# Editing an antibody Fv against TonB

The target is the energy transducer TonB from Desulfovibrio sp.

Target sequence: MEAPDTTVGGGGLNDVYMGQVMLAVRPNWSFTSATRLNLVCVVRVKVNLQGEVEKVDVTQSSGNAQYDSSAANAIWRTSRAGAFPPPPSEQYTELDLVFTLNELMGR

Starting Fv, with VH and VL each numbered sequentially: VH: QVQLVQSGAEVKKPGSSVKVSCKASGGTFSKYGISWVRQAPGQGLEWMGGISPKLGLTNYAQKFQGRVTITADESTSTAYMELSSLRSEDTAVYYCARLRRITFYDAMAVWGQGTTVTVSS VL: QSVLTQPPSVSEAPRQRVTISCSGSSSNIGNSEVNWYQQLPGKAPKLLIYYDDRRASGVSDRFSGSKSGTSASLAISGLQSEDEADYYCAALDHSLNAAVFGGGTQLTVL

This is the structural model for those sequences.
């Protein structure tokens, strides 16, 4: 069995739904830091077909706990606001969201 | 079907290095995580580290930090694992595995055939 | 000493059912998905179960996975001689920031 590419972020997204997810989550993300490091974490999200987030798990830590928490919190805020896009099918109910600091800061 | 084909067996002296290759045939390589797992004779599986080629991320098990380097070449669909400062305890079969997704912490869905590395003087 | 604890061996008669346990902690099984692998003698491992209880493609429905708290279990029903193998559980460990395996369980079908 081969799972579809359900990765959001990280510079290689070609899927309409994955693009909608990042557009919905990005405004709810915030992180204050003087670091010059390009922190990267990957967060696994389980979401039901109604767009309700059920689980958020940081599967690849950036090495910075505050950064990792900022990513997880952005996803939860998006869900609580009712803004997380409903998945188009069961294959999109398990997502990997990539939070790349330089990309998110526009640098 | 995607298959992972690894380089052949190697016999190495203590203190040297080994570089094992893992070539994906069929399908896209870079959007999946790749992990390296070894198995000493008569022993269990041991995760060494992994790479997310598209993200440019690597991580190594603490035991191997400083001795292992995992890289990938998207143009040839090949991942590499180099282990330096070899000891007799590094005698093992080394496997590469392609994960279900972009991270290197997911289920290892496709495995290479294994590469036997023997370290002896 | 593996981070995840499995019994070293189990055995059971043909056509019967066996379970293989995998015990961990909140840093691994309690907060991440459990995967199970079968390794036939002389062969590379093969994915059986992922995401706690989902069967990989082509895997018989005689294999099932479950998880409760910090422990996971692999069940094999209708045992056949072809099931004789080593079985490994695996999970992400958040404290180690690494994948971890159980020590493996050798299944014998008597």
């Amino acid at each position: 069995m081969e799972a579809p590419d359900t990765t959001v972020g990280g510079g290689g997204l070609n899927d309409v739904y994955m693009g909608q997810v990042m557009l919905a989550v990005r405004p709810n993300w915030s992180f204050t830091s003087a670091t010059r490091l390009n922190l990267v974490c990957v967060v696994r999200v389980k979401v039901n077909l109604q767009g309700e987030v059920e689980k958020v798990d940081v599967t690849q830590s950036s090495g910075n706990a505050q950064y990792d928490s900022s990513a997880a919190n952005a996803i939860w805020r998006t869900s609580r606001a009712g803004a997380f896009p409903p998945p188009p099918s069961e294959q999109y109910t398990e997502l990997d969201l990539v939070f790349t600091l330089n990309e998110l800061m526009g640098r | 079907q995607v298959q992972l084909v690894q380089s052949g067996a190697e016999v190495k002296k203590p203190g040297s290095s080994v570089k094992v290759s893992c070539k994906a045939s069929g399908g896209t390589f870079s959007k999946y995580g790749i992990s390296w797992v070894r198995q000493a004779p008569g022993q269990g599986l041991e995760w060494m580290g992994g790479i997310s080629p598209k993200l440019g991320l690597t991580n190594y098990a603490q035991k191997f930090q400083g001795r292992v380097t995992i890289t990938a070449d998207e143009s040839t669909s090949t991942a590499y694992m180099e282990l330096s400062s070899l000891r007799s305890e590094d005698t093992a079969v080394y496997y590469c595995a392609r994960l279900r997704r972009i991270t290197f912490y997911d289920a290892m869905a496709v495995w290479g055939q294994g590469t036997t590395v023997t370290v002896s003087s | 000493q593996s981070v995840l604890t499995q019994p070293p061996s189990v055995s059971e008669a043909p056509r019967q059912r066996v379970t293989i346990s995998c015990s961990g902690s909140s840093s691994n099984i309690g907060n991440s998905e459990v995967n199970w692998y079968q390794q036939l003698p002389g062969k590379a491992p093969k994915l059986l179960i992922y995401y706690d209880d989902r069967r990989a493609s082509g895997v018989s429905d005689r294999f099932s996975g479950s998880k409760s708290g910090t422990s996971a279990s692999l069940a094999i029903s209708g045992l056949q001689s072809e099931d004789e193998a080593d079985y490994y559980c695996a999970a992400l460990d958040h404290s180690l920031n690494a994948a971890v395996f159980g020590g493996g369980t050798q299944l014998t079908v008597l």

All structures and binding effects here are computed predictions, not measurements.

## 1. VL Ser32Arg

Is the VL Ser32Arg variant a stronger or weaker binder than the starting design?

Prediction: Weaker. In CDR-L1, VL Ser32 only grazes target Asp57. Arginine might seem a natural partner for that acid, but the variant yields no reliable pose, so contacts cannot explain the loss. The starting design remains the running best.

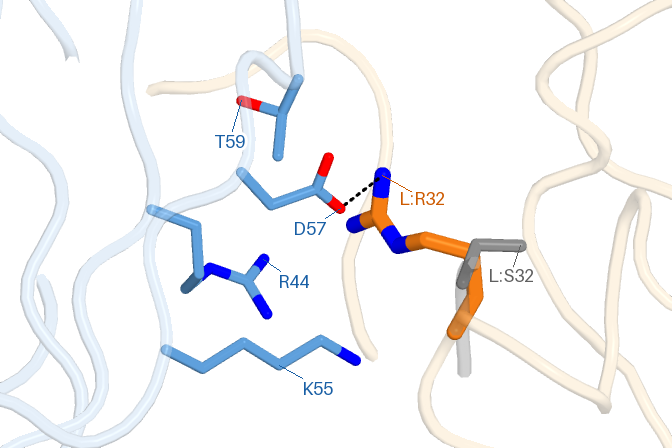
VL Ser32Arg with target Arg44, Lys55, Asp57 and Thr59, showing the old side chain in gray, the new in orange and target residues in blue. Throughout, dashed lines are the polar contacts of just the one model drawn; the text follows the consensus of the predictions, so the two can differ.

## 2. VL Glu33Asp/Arg54Lys

How does VL Glu33Asp/Arg54Lys affect the bound state?

Prediction: It is stabilised. In CDR-L1, VL Glu33 forms a salt bridge with target Arg44 but lies near the like-charged Asp57. The shorter aspartate pairs with both Arg44 and Lys55. In CDR-L2, VL Lys54 keeps the arginine's bridge to target Glu94.

Elsewhere, VH Arg100 and VH Arg101 lose their bridges to Glu94, and VH Arg100 no longer sits near target Arg44. Better charge matching may explain the gain, though neither edit can be credited alone. Both carry forward.

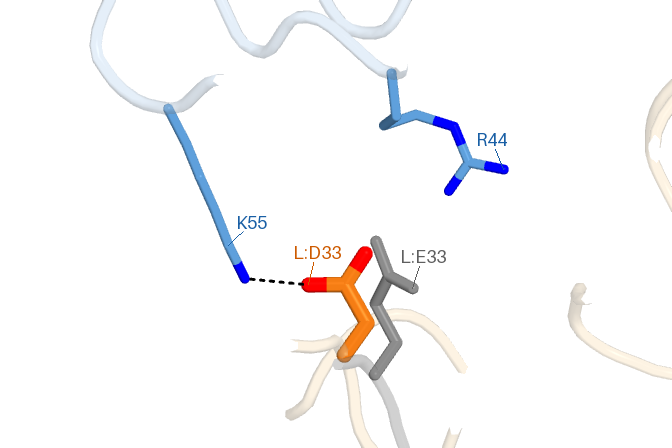
VL Glu33Asp with target Arg44 and Lys55.

## 3. VH Arg98Leu

Would VH Arg98Leu make a stronger or weaker candidate?

Prediction: Weaker, it seems. VH Arg98, at the base of CDR-H3, forms a salt bridge with Glu2 in the target's N-terminal loop. Leucine has no charge to offer, and the modelled complex becomes uncertain. The bridge probably helps hold that loop, and the arginine stays.

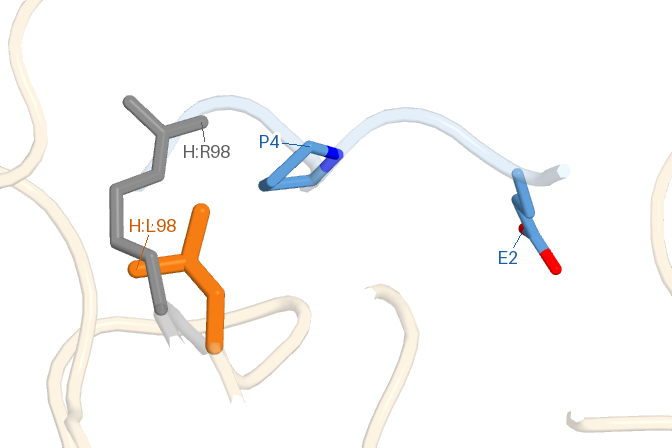
VH Arg98Leu with target Glu2 and Pro4.

## 4. VH Leu57Tyr

Is VH Leu57Tyr a gain or a loss for binding?

Prediction: Seemingly a large loss. VH Leu57 in CDR-H2 rests against Val40 on a target strand, a simple hydrophobic pairing. With tyrosine, no dependable pose emerges. A rigid aromatic ring may fit this spot poorly, so the leucine stays.

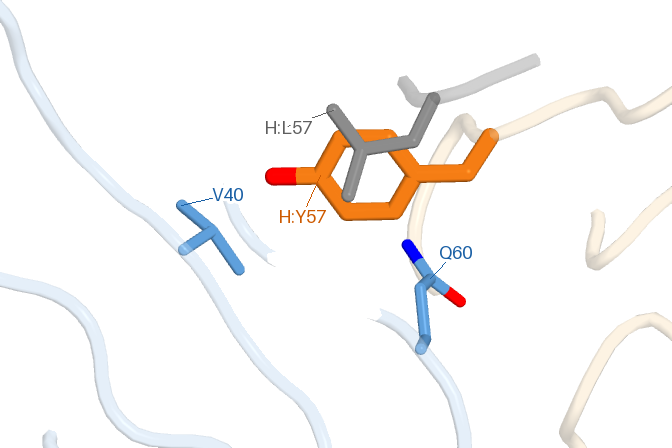
VH Leu57Tyr with target Val40 and Gln60.

## 5. VH Leu57Ile

What does VH Leu57Ile do to complex formation?

Prediction: It leaves it essentially unaffected. Isoleucine leans on target Gln60, where leucine meets Val40. The two side chains share their size and aliphatic character, which may let one contact stand in for the other. The running best keeps leucine.

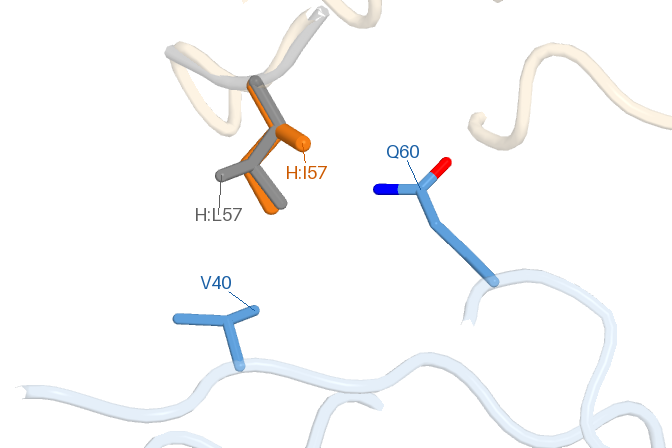
VH Leu57Ile with target Val40 and Gln60.

## 6. VH Phe104Thr

Is the VH Phe104Thr variant a stronger or weaker binder than the running best?

Prediction: Much stronger. In CDR-H3, VH Phe104 lies against target Gln60 and hydrogen-bonds to it through its own backbone. Threonine preserves both interactions and adds a side-chain hydrogen bond. A small hydroxyl-bearing residue plausibly suits glutamine's polar amide better than a phenyl ring does.

The neighbours adjust too. VH Leu57 now touches Gln60 and VH Thr103 reaches target Thr59. VH Ser52 and VH Tyr105 let go of Gln60, and VH Ile102 leaves target Thr7. This variant becomes the running best.

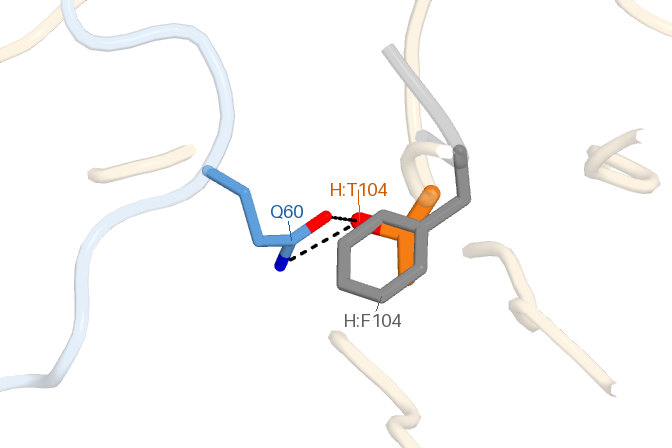
VH Phe104Thr with target Gln60.

## 7. VL His94Asn

How would you characterise the impact of VL His94Asn on the bound state?

Prediction: It is strongly destabilised. VL His94 in CDR-L3 hydrogen-bonds to target Asp57. Asparagine can also donate hydrogen bonds, yet it makes no lasting contact with the target, perhaps because its reach is shorter. The edit is dropped.

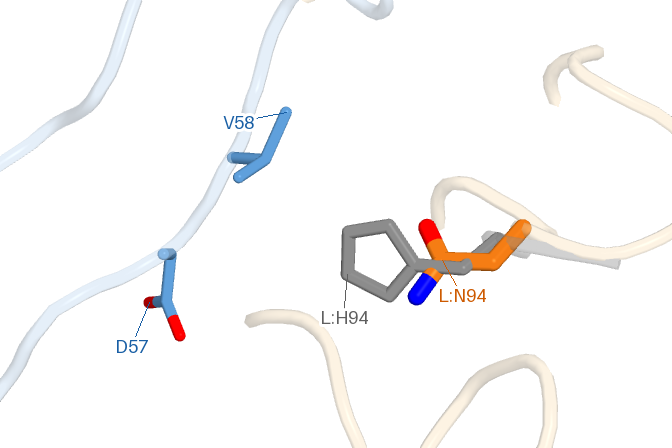
VL His94Asn with target Asp57 and Val58.

## 8. VH Tyr105Leu

Would VH Tyr105Leu make a stronger or weaker candidate?

Prediction: Far weaker, it seems. In the running best, VH Tyr105 has no persistent target contact, and leucine merely brushes target Thr59. The contacts do not account for such a drop. The tyrosine, which stays, may support the shape of CDR-H3.

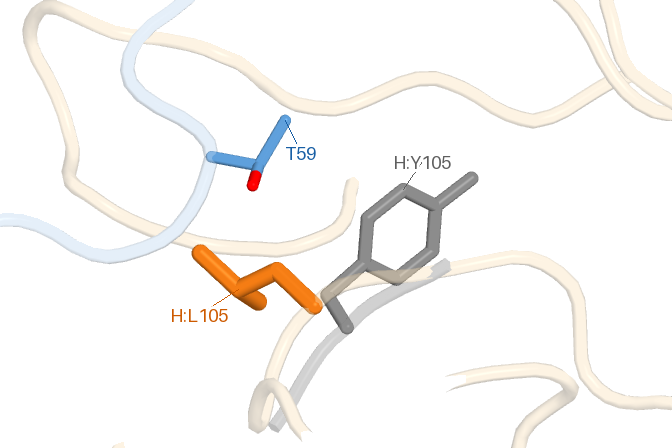
VH Tyr105Leu with target Thr59.

## 9. VL Ser32Arg

On the current running best, is VL Ser32Arg a gain or a loss for binding?

Prediction: Seemingly a loss. VL Ser32 sits at the fringe of target Lys55 and Asp57. This time arginine has a defined pose, forming a salt bridge with Asp57 and a hydrogen bond to the backbone of target Val58. However, VL His94 loses its own bond to Asp57, suggesting that the long side chain displaces an existing partner. Serine stays.

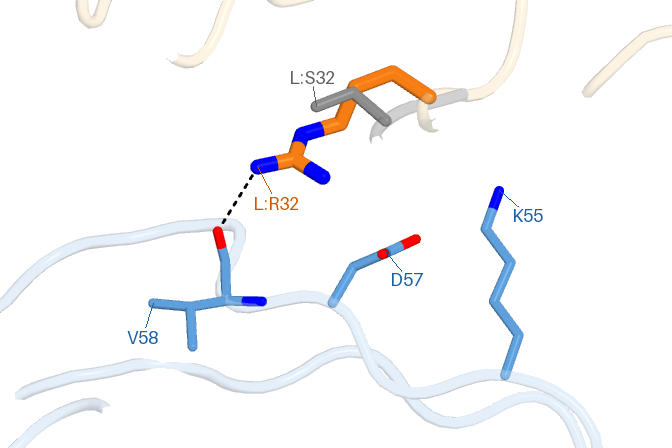
VL Ser32Arg with target Lys55, Asp57 and Val58.

## 10. VL Tyr51Gln

What does VL Tyr51Gln do to complex formation?

Prediction: Complex formation is disfavoured. VL Tyr51 in CDR-L2 lies across target Arg44 and Glu94. Glutamine trades that packing for a hydrogen bond to Glu94, and the pose shifts. VH Ile102 regains target Thr7, while VH Arg100 bridges to Glu94 again but also approaches the positive Arg44. The broad ring probably seats this region better, and it is retained.

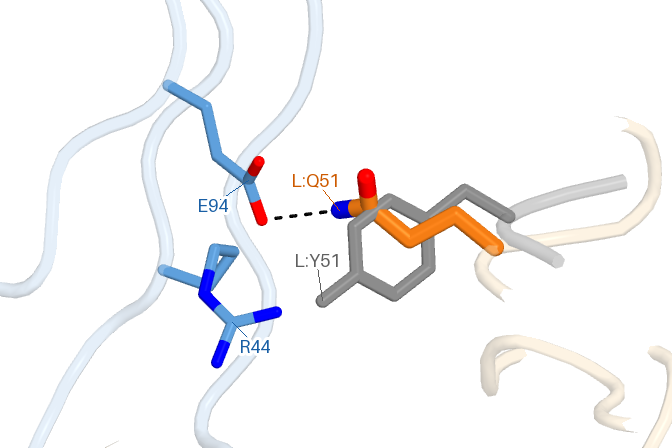
VL Tyr51Gln with target Arg44 and Glu94.

## 11. VL His94Lys

Is the VL His94Lys variant a stronger or weaker binder than the running best?

Prediction: Stronger. The histidine's hydrogen bond to target Asp57 becomes a salt bridge. Lysine is long and reliably positive, which likely makes it the better partner for this acid. VH Ile102 also returns to target Thr7, and VL Lys67 is no longer close to the like-charged target Lys55. The edit joins the running best.

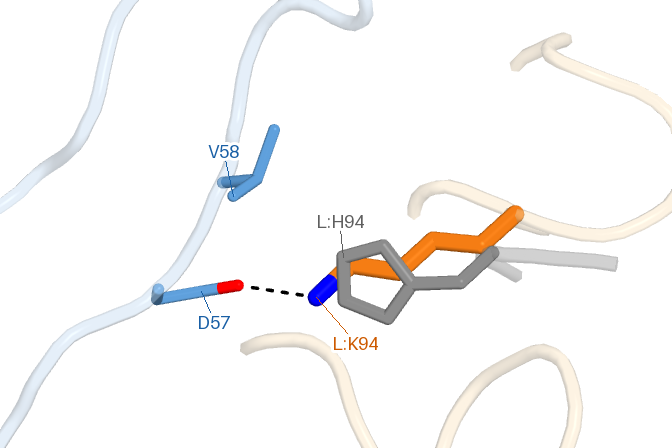
VL His94Lys with target Asp57 and Val58.

## 12. VH Leu57Phe

How does VH Leu57Phe affect the bound state?

Prediction: It is strongly destabilised. Phenylalanine meets target Val40 and Gln60 just as leucine does, so its contact partners offer little explanation, although VL Lys67 drifts back toward target Lys55. With both aromatics faring badly and isoleucine tolerated, ring bulk or shape is the likely problem. Leucine stays.

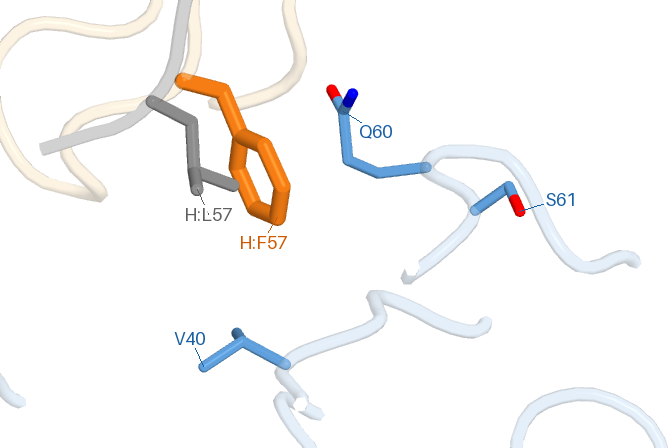
VH Leu57Phe with target Val40, Gln60 and Ser61.

## 13. VH Tyr32Phe/VL Asn31Ser

Would VH Tyr32Phe/VL Asn31Ser make a stronger or weaker candidate?

Prediction: Neither; it seems about equivalent. VH Tyr32 in CDR-H1 hydrogen-bonds to the backbone of target Ala3. Phenylalanine, lacking the hydroxyl, only skims target Glu2. In CDR-L1, VL position 31 hardly meets target Asp57 as either asparagine or serine. The lost bond may matter little, unless the edits offset each other. Neither is kept.

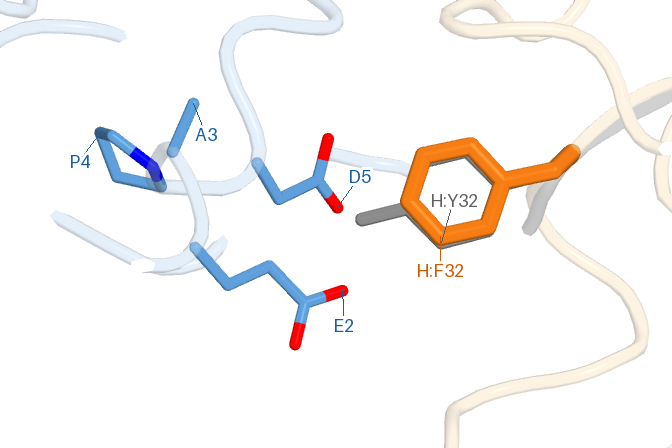
VH Tyr32Phe with target Glu2, Ala3, Pro4 and Asp5.

## 14. VH Arg101Leu

Is VH Arg101Leu a gain or a loss for binding?

Prediction: Seemingly a large loss. In CDR-H3, VH Arg101 hydrogen-bonds to target Thr6 and lies along target Asp96, forming a salt bridge with it despite the nearby positive Arg44. Leucine retains only the packing against Asp96.

VH Thr103 also loses target Thr59. New contacts from VH Leu55 to target Val40 and VL Lys54 to target Glu94 fail to compensate. The arginine's polar interactions appear to outweigh its repulsion, and it stays.

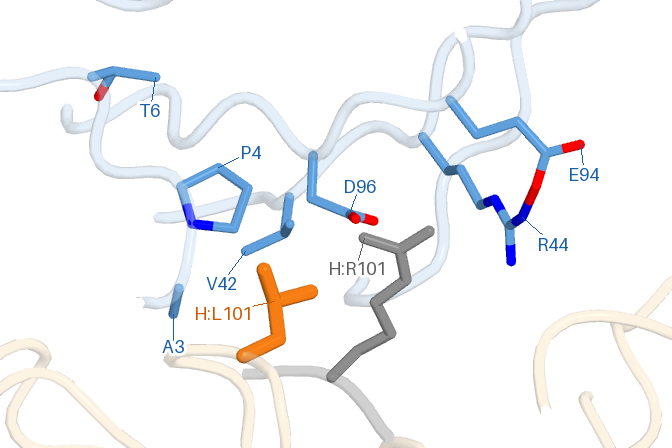
VH Arg101Leu with target Ala3, Pro4, Thr6, Val42, Arg44, Glu94 and Asp96.

## 15. VL Asn31Asp

What does VL Asn31Asp do to complex formation?

Prediction: It makes little difference. Both side chains make only glancing contact with target Asp57, probably too slight for the added negative charge to matter. VH Ile102 slips off target Thr7 with no evident cost. The edit is not kept.

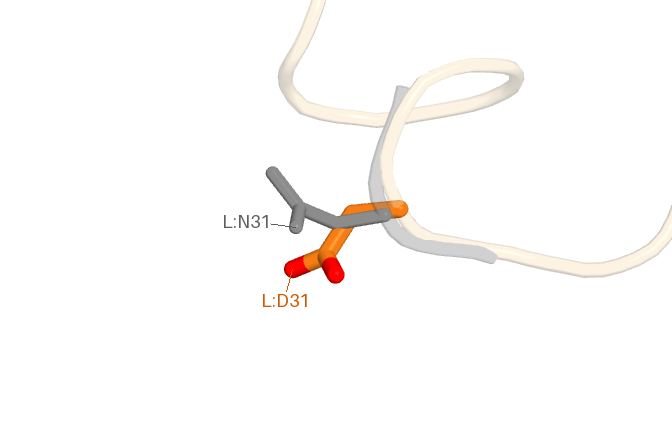
VL Asn31Asp, with no target residue close enough to be drawn.

## What TonB wants from a binder

The best design overall is variant 11, carrying VH Phe104Thr and VL Glu33Asp/Arg54Lys/His94Lys. It is predicted to bind far better than the starting design, with a confidently modelled interface.

Final sequence: VH: QVQLVQSGAEVKKPGSSVKVSCKASGGTFSKYGISWVRQAPGQGLEWMGGISPKLGLTNYAQKFQGRVTITADESTSTAYMELSSLRSEDTAVYYCARLRRITTYDAMAVWGQGTTVTVSS VL: QSVLTQPPSVSEAPRQRVTISCSGSSSNIGNSDVNWYQQLPGKAPKLLIYYDDKRASGVSDRFSGSKSGTSASLAISGLQSEDEADYYCAALDKSLNAAVFGGGTQLTVL

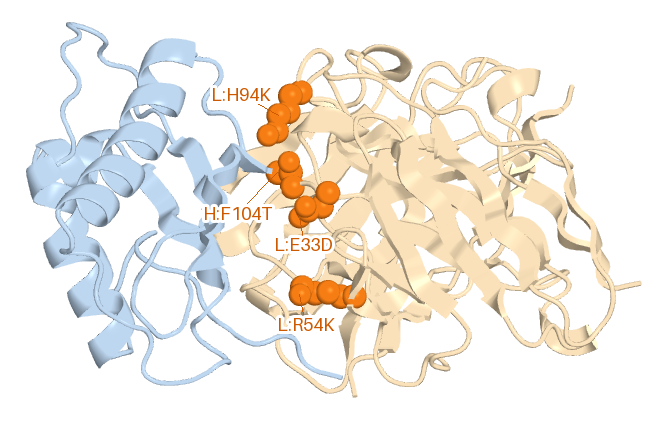
The final complex, with the target in pale blue, the binder in pale orange and side chains that differ from the start as orange spheres.

The predictions favour charge matching across the target's strands. Positive side chains suit VL 94, facing target Asp57, and VH 101, facing Asp96; VH Arg98 does the same job for Glu2 in the loop. Target Arg44 takes acidic partners in VH Asp106 and VL Asp33. The latter also reaches Lys55, though it remains near Asp57 in the final model and was only tried alongside VL Lys54.

Around target Gln60 and Val40, the predictions favour modest side chains: a hydrogen-bonding threonine at VH 104 and an aliphatic leucine or isoleucine at VH 57. Tyrosine is preferred at VL 51, over target Arg44 and Glu94, and at VH 105, despite its lack of steady contact. VL 31 appears tolerant.

They argue against aromatic rings at VH 57, arginine at VL 32, asparagine at VL 94, and replacing the arginine at VH 98 or VH 101 with leucine.